Student: How does a small helical binder cover exposed hydrophobic side chains while also satisfying the lysines and strand backbone around them? That is the problem at this site on a RelE/StbE family addiction module toxin.

Target: MREIHFQNTYLKDFKLVKKQGWDLEKIKEVVITLQTCDILEPKLKDHALLGEYKDFRECHIFGDLVIVYKRDKQTLTLYRIGRHQDLFKNY

Starting minibinder: NEELLELAVEALVLKYAPFGDKRLARRLRRAFRRIMREARRKGLSFNEAALLAQRYGEAVKAQ

Structure prediction before any mutation:
């Protein structure tokens, strides 16, 4: 089981996500999955990011709610959480 | 700072408290605060303090 490291950006994002009323249980389930499962379910649409996020991965908690993270065998680092359009410029 | 500590405590409570168990959530929140504040007072980093809180949460879950 990986240890969880919080980036300050994740914690600030988490504050906003709670205020927005997202399903916190689903967020919990995805975090536990990232912490414990080496092979991720296809529904998470897990993939590597490019550019300024090139060392990170993204997975989908809901259709438009995503978590940006990196991990190795020992550590899950939580970097961002939020709507894809809010975290990335889609224009 | 204390806001980031409280946010980490809430993230850990979300992880370790079963859905609908408000009594356990309250107990875990208090314990995680105490653990993290004590660790920070002793000079441990923020994420070292969060690790000690995680270890406590795992021990409670295993009972």
């Amino acid at each position: 089981m990986r240890e969880i490291h919080f980036q300050n950006t994740y914690l600030k994002d988490f504050k906003l996500v709670k205020k927005q009323g997202w399903d916190l249980e689903k967020i919990k389930e995805v975090v536990i999955t990232l912490q414990t499962c080496d092979i991720l379910e296809p529904k998470l649409k897990d993939h590597a990011l490019l550019g300024e996020y090139k060392d990170f991965r993204e997975c989908h908690i809901f259709g438009d709610l995503v978590i940006v993270y990196k991990r190795d065998k020992q550590t899950l680092t939580l970097y961002r959480i939020g709507r894809h359009q809010d975290l990335f410029k889609n224009y | 700072n204390e806001e980031l500590l409280e946010l980490a405590v809430e993230a850990l409570v979300l992880k370790y408290a079963p859905f609908g168990d408000k009594r356990l959530a309250r107990r875990l929140r208090r314990a995680f605060r105490r653990i993290m504040r004590e660790a920070r007072r002793k000079g441990l980093s923020f994420n070292e303090a969060a690790l000690l809180a995680q270890r406590y949460g795992e021990a409670v879950k295993a009972q």

Tutor: Binder helix 1 lies against the target's helices, helix 3 follows its N-terminal strand, and both touch target F6. The structures and outcomes are computational estimates, and none has been measured.

Student: What happens with L4Q and E10D in binder helix 1?

Tutor: The variant ranks far worse than the start, with no reliable pose. Binder L4 normally rests against target N8, L11 and K12, while E10 forms a salt bridge with target K18. Glutamine is more polar and aspartate shorter, so either could be responsible.

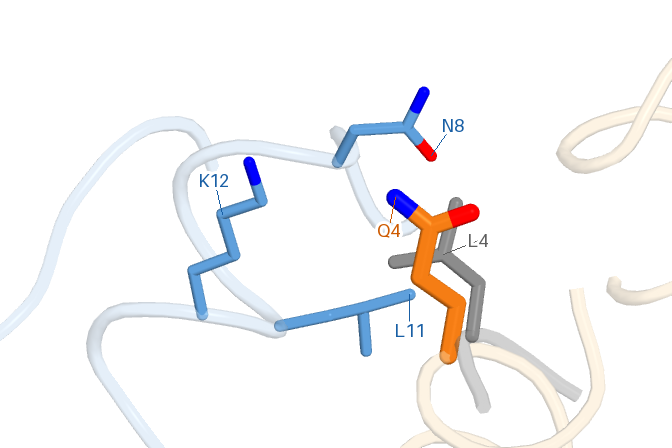
L4Q beside target N8, L11 and K12, with the old side chain gray, the new one orange and target residues blue. These views use one predicted model apiece and draw its polar contacts as dashes; the description keeps to bonds found in a majority of the models.

Student: And F19Y, in the loop after helix 1?

Tutor: It ranks better and becomes the current lead. Both rings lie against target E25. A hydroxyl may suit that polar neighborhood, though no new contact explains the gain.

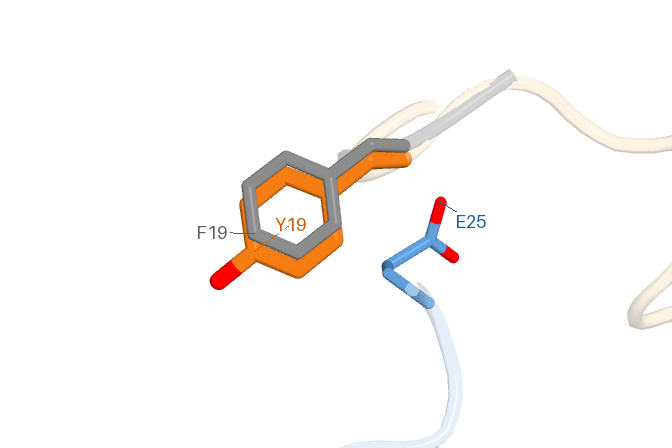
F19Y beside target E25.

Student: What about E58T in helix 3?

Tutor: The calculation disfavors it. Binder E58 touches target M1, whereas threonine, perhaps too short, finds no lasting partner. Binder K15 gains packing against target Q35, which evidently does not compensate.

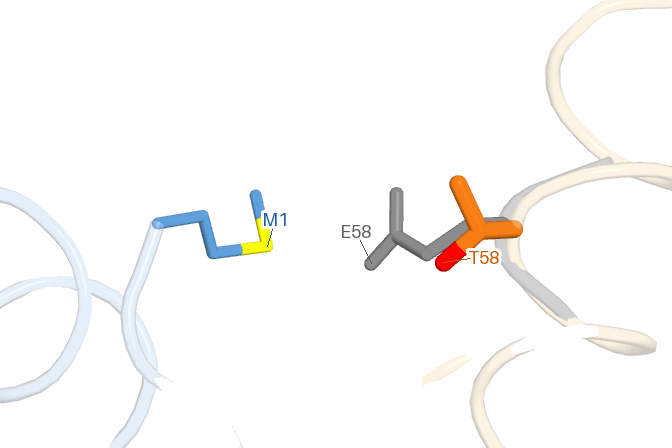
E58T near target M1.

Student: How does L51G fare in the same helix?

Tutor: It is favored, and joins Y19 in the current lead. Leucine lies against target E3, which glycine only grazes, and binder K15 again settles against target Q35. Removing a greasy group beside a carboxylate may help, despite glycine's usual cost in a helix.

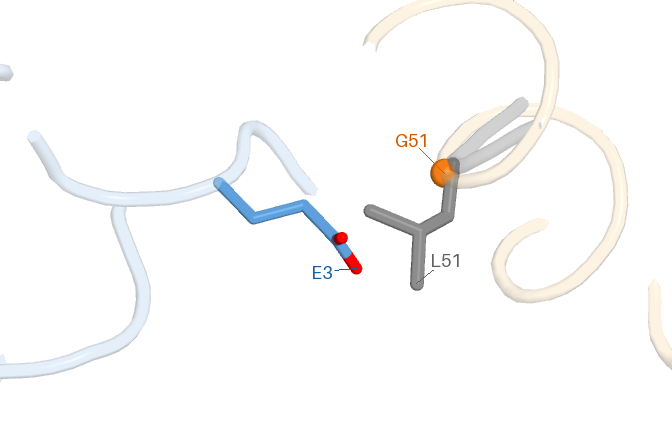
L51G beside target E3.

Student: And R55N, one turn along?

Tutor: That ranks worse. Arginine's faint contact with target E3 disappears, as does binder K15's packing on target Q35. A positive charge near E3 may be useful even at a distance.

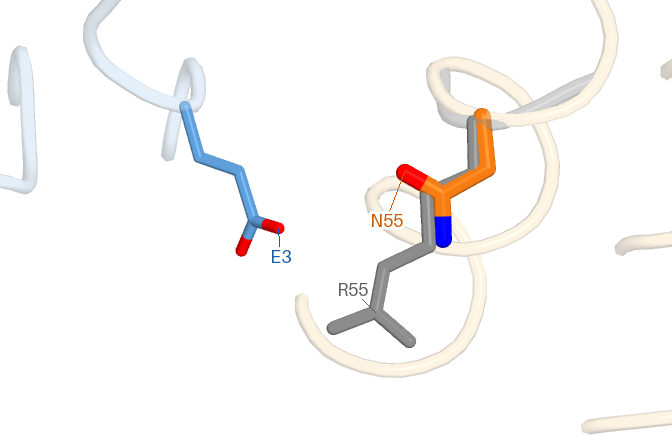
R55N near target E3.

Student: Suppose helix 3 takes N47L and R55Y together?

Tutor: The pair ranks far worse and cannot be placed with confidence. Binder N47 contacts target H5 and F6 and hydrogen-bonds to the F6 backbone, a bond leucine's side chain cannot make. The charge near target E3 also goes, so the blame cannot be assigned.

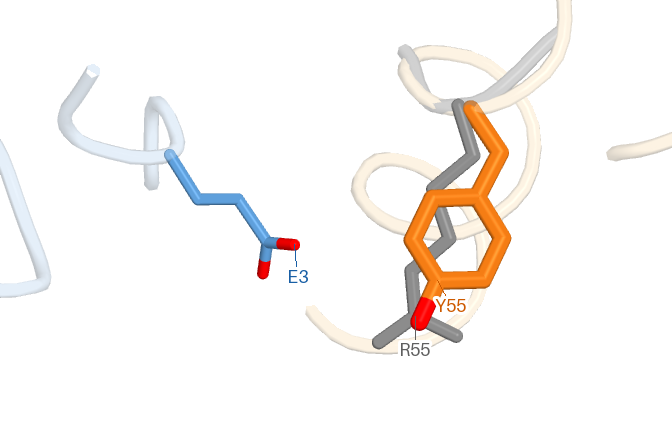
R55Y near target E3, overlaid on the current lead's pose.

Student: What do A11F and K15R do in helix 1?

Tutor: They rank better, and both enter the current lead. Alanine touches target F6 and F14; phenylalanine also reaches Y10, V31 and L78. Arginine keeps the hydrogen bond to target Q35, gives up the backbone bond to K28, and leans on I32 instead of Q35. Binder F46 also gains target F6. This variant alone cannot tell us which substitution matters.

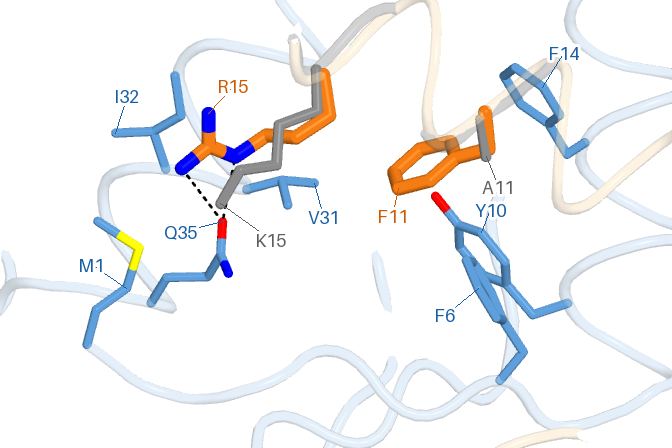
A11F and K15R among target F6, Y10, F14, V31, I32 and Q35.

Student: What about Y19P in the loop, with K42R in helix 2?

Tutor: The ranking is essentially unchanged, so neither is kept. Proline preserves tyrosine's contact with target E25, and neither residue at binder position 42 engages the target steadily.

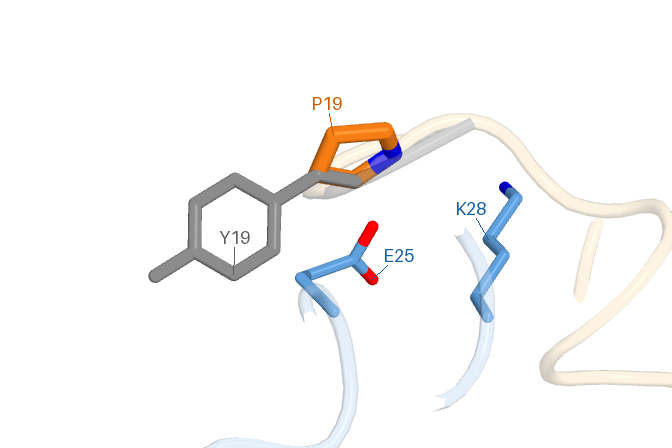
Y19P near target E25 and K28.

Student: What if F11A restores the binder's alanine?

Tutor: It ranks about level, and the current lead keeps F11. Contacts with target Y10, V31 and L78 vanish, along with binder F46's contact with target F6, at no evident cost. Since R15 remains, K15R probably supplies most of the earlier gain.

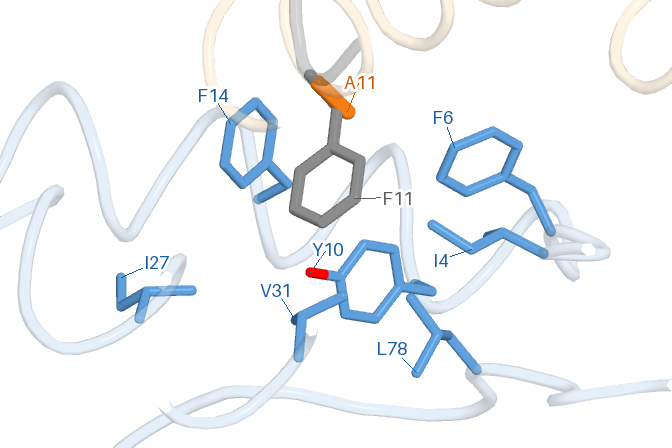
F11A facing target F6, Y10, F14, V31 and L78.

Student: And A50K with E58I, both in helix 3?

Tutor: They are strongly disfavored, leaving no dependable pose. Binder A50 sits against target F6, where a long, charged lysine may not fit. Isoleucine could also disturb binder E58's contact with target M1, so the cause is unresolved.

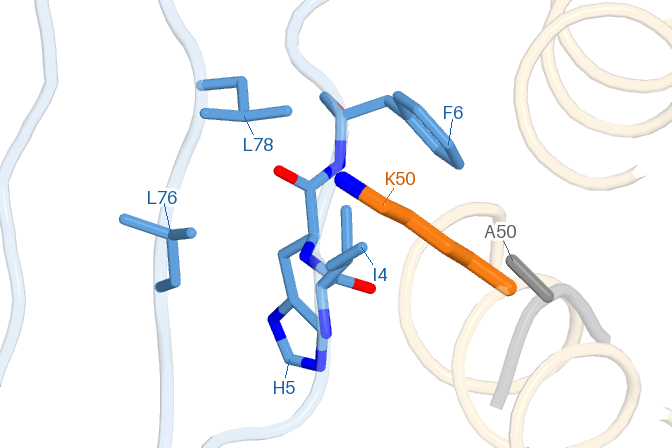
A50K overlaid on the current lead's pose, near target I4, H5, F6, L76 and L78.

Student: How does the binder take F11M?

Tutor: It roughly ties with the current lead, which stays. Methionine reaches target F6, Y10, F14 and V31 but misses L78. The hydrophobic patch apparently does not require a ring here.

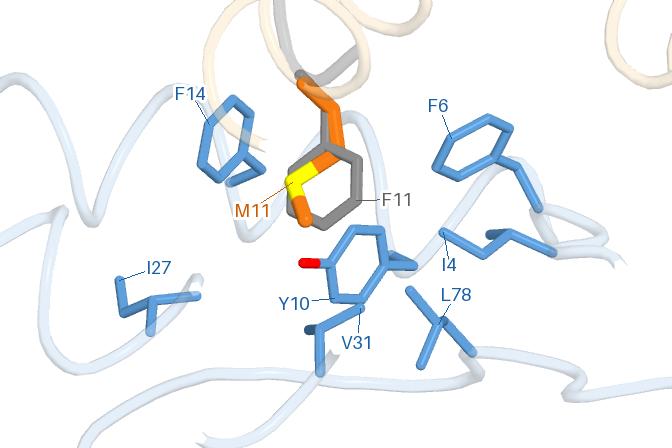
F11M among target F6, Y10, F14, V31 and L78.

Student: What about D21N in the loop and F46L in helix 3?

Tutor: The calculation has no real preference, so neither carries forward. Binder position 21 has no stable partner either way. Binder F46 covers target F6 and L11, while leucine merely brushes L11. Binder N47 picks up contact with F6, possibly offsetting that.

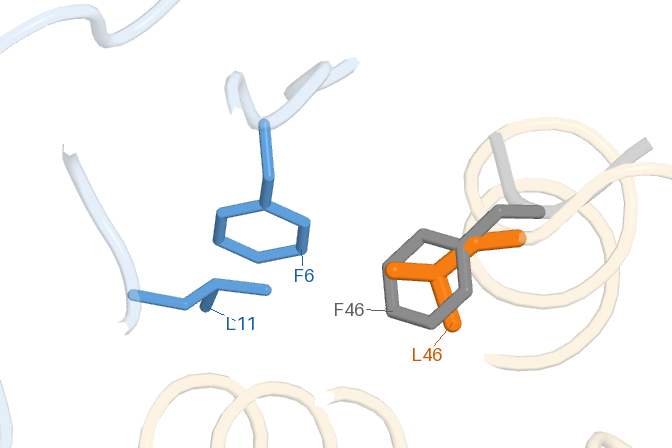
F46L beside target F6 and L11.

Student: And the helix 1 neighbors F11L and L12F?

Tutor: Together they rank far worse. Leucine keeps target F6, Y10 and F14 but loses V31 and L78, while binder F12 touches target I4 as well as F6. Binder A8, F46 and Q54 lose their packing on target L11, F6 and I4 respectively, though Q54 gains a hydrogen bond to the target's R2 backbone. Given position 11's tolerance, crowding by F12 is plausible but unproven.

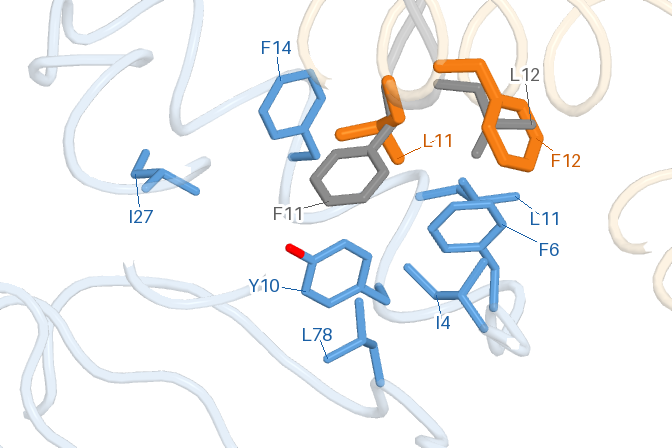
F11L and L12F near target I4, F6, Y10, L11 and F14.

Student: What comes of L4K in helix 1 with F46Y in helix 3?

Tutor: This variant is disfavored. Lysine keeps target N8 and L11, adding a hydrogen bond to N8, but loses K12. Tyrosine retains target F6 and L11. Repulsion from K12 or a hydroxyl beside hydrophobic groups could each explain the drop.

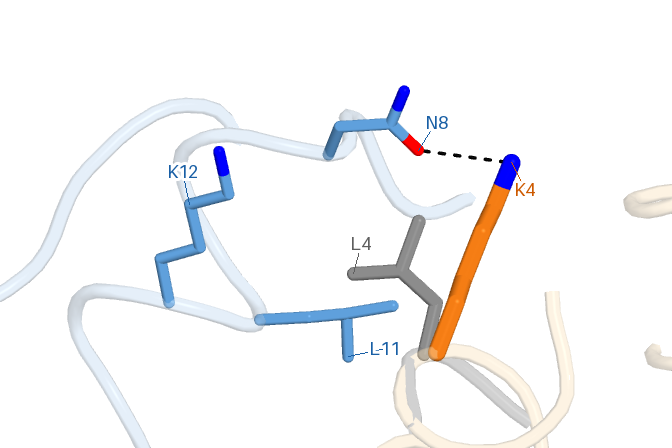
L4K beside target N8, L11 and K12.

Student: And E3Y, near the start of binder helix 1?

Tutor: The ranking holds steady. A hydrogen bond to target K15 replaces the salt bridge, apparently an even trade, and the current lead keeps E3.

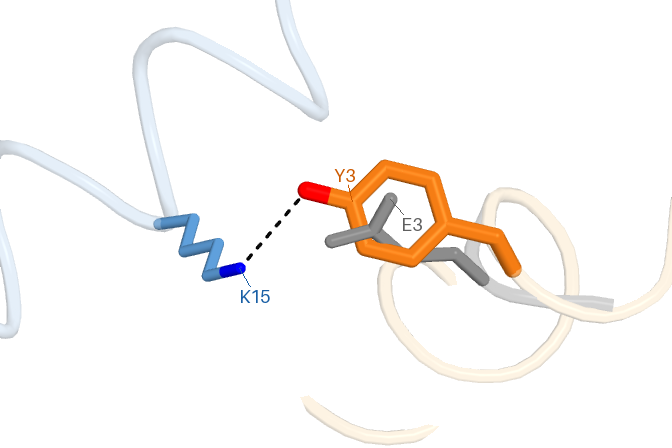
E3Y beside target K15.

Student: What about E3Q there?

Tutor: Again there is little difference. Glutamine hardly meets target K15, suggesting that the salt bridge contributes little, as is common for charge pairs exposed to water.

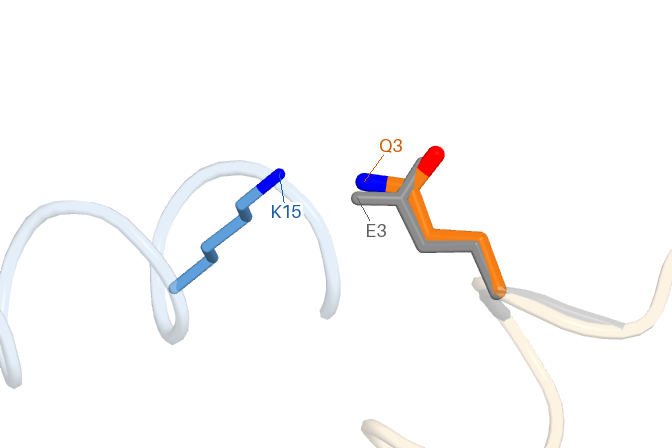
E3Q near target K15.

Student: How about L7F, a turn further on?

Tutor: It is neither favored nor disfavored, so L7 stays. Both side chains lie across target L11 and K15, and the larger ring finds no additional partner.

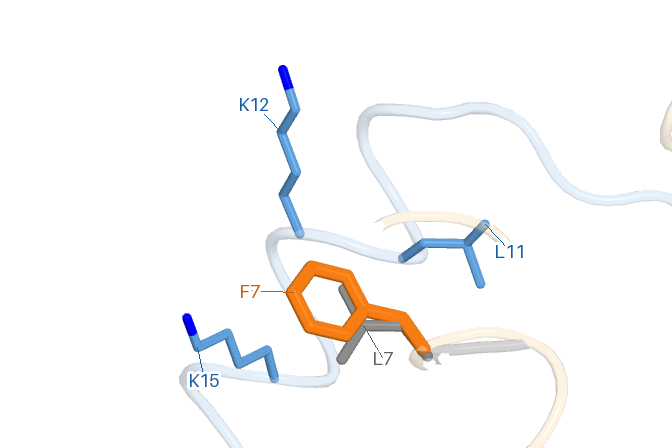
L7F near target L11, K12 and K15.

Student: What happens with L14R in helix 1 and F46V in helix 3?

Tutor: The calculation heavily disfavors them and gives no trustworthy pose. Binder L14 nestles against target F14, L24 and K28, with a backbone hydrogen bond to K28. Arginine would bring charge to that greasy, lysine-bordered patch, but valine may also uncover target F6 and L11.

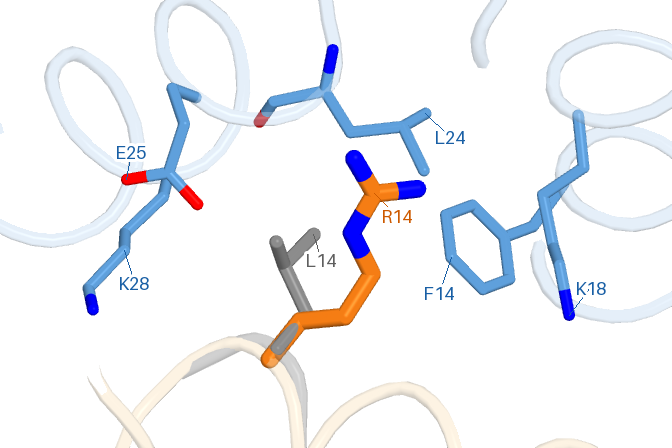
L14R overlaid on the current lead's pose, among target F14, K18, L24, E25 and K28.

Student: And L14F with R55K, in those same helices?

Tutor: They rank about the same as the current lead and are not kept. Phenylalanine preserves leucine's contacts and adds target I27, while binder L4 loses target L11. Lysine, like arginine, just skims target E3. Both substitutions conserve the local chemistry, which may explain the tie.

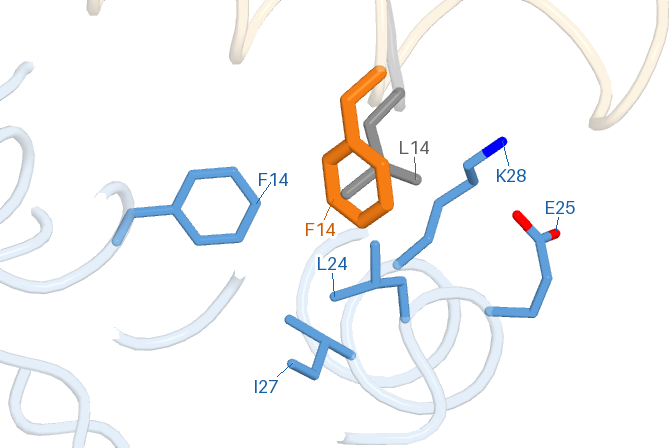
L14F among target F14, L24, E25, I27 and K28.

Student: Which design comes out best overall?

Tutor: The one carrying F19Y, L51G, A11F and K15R. It ranks far better than the start, with a confidently predicted interface.

Final design: NEELLELAVEFLVLRYAPYGDKRLARRLRRAFRRIMREARRKGLSFNEAAGLAQRYGEAVKAQ

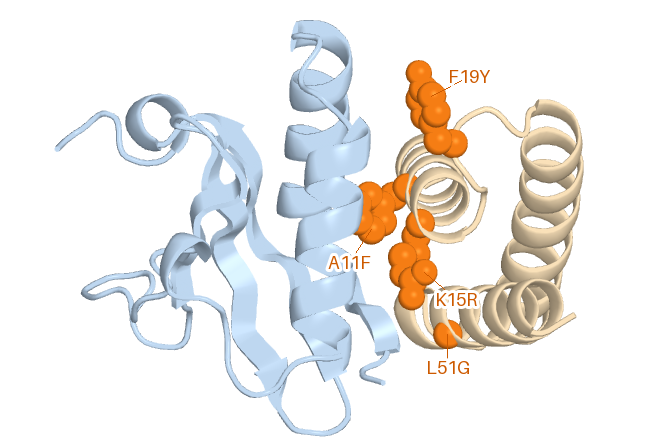
The final complex, with the target pale blue, the binder pale orange and side chains that differ from the start as orange spheres.

Student: So what does this target want from a binder?

Tutor: The predictions favor a hydrophobic face, with binder L4, L7, A8, L12, L14 and A50 covering the surface around target F6, L11, F14 and L24. Polar side chains line its edges: binder N47 and Q54 hydrogen-bond to the target's strand backbone, and R15 to target Q35. Single substitutions support glycine over leucine at binder position 51, tyrosine over phenylalanine at 19, arginine over asparagine at 55 and glutamate over threonine at 58. Positions 3, 7 and 11 are tolerant, and extra contacts need not improve the ranking.

The warnings are less certain because they come from paired substitutions. They suggest avoiding polar or charged residues at binder positions 4, 14 and 50, extra bulk at 12, and a side chain at 47 that cannot hydrogen-bond to the target's backbone.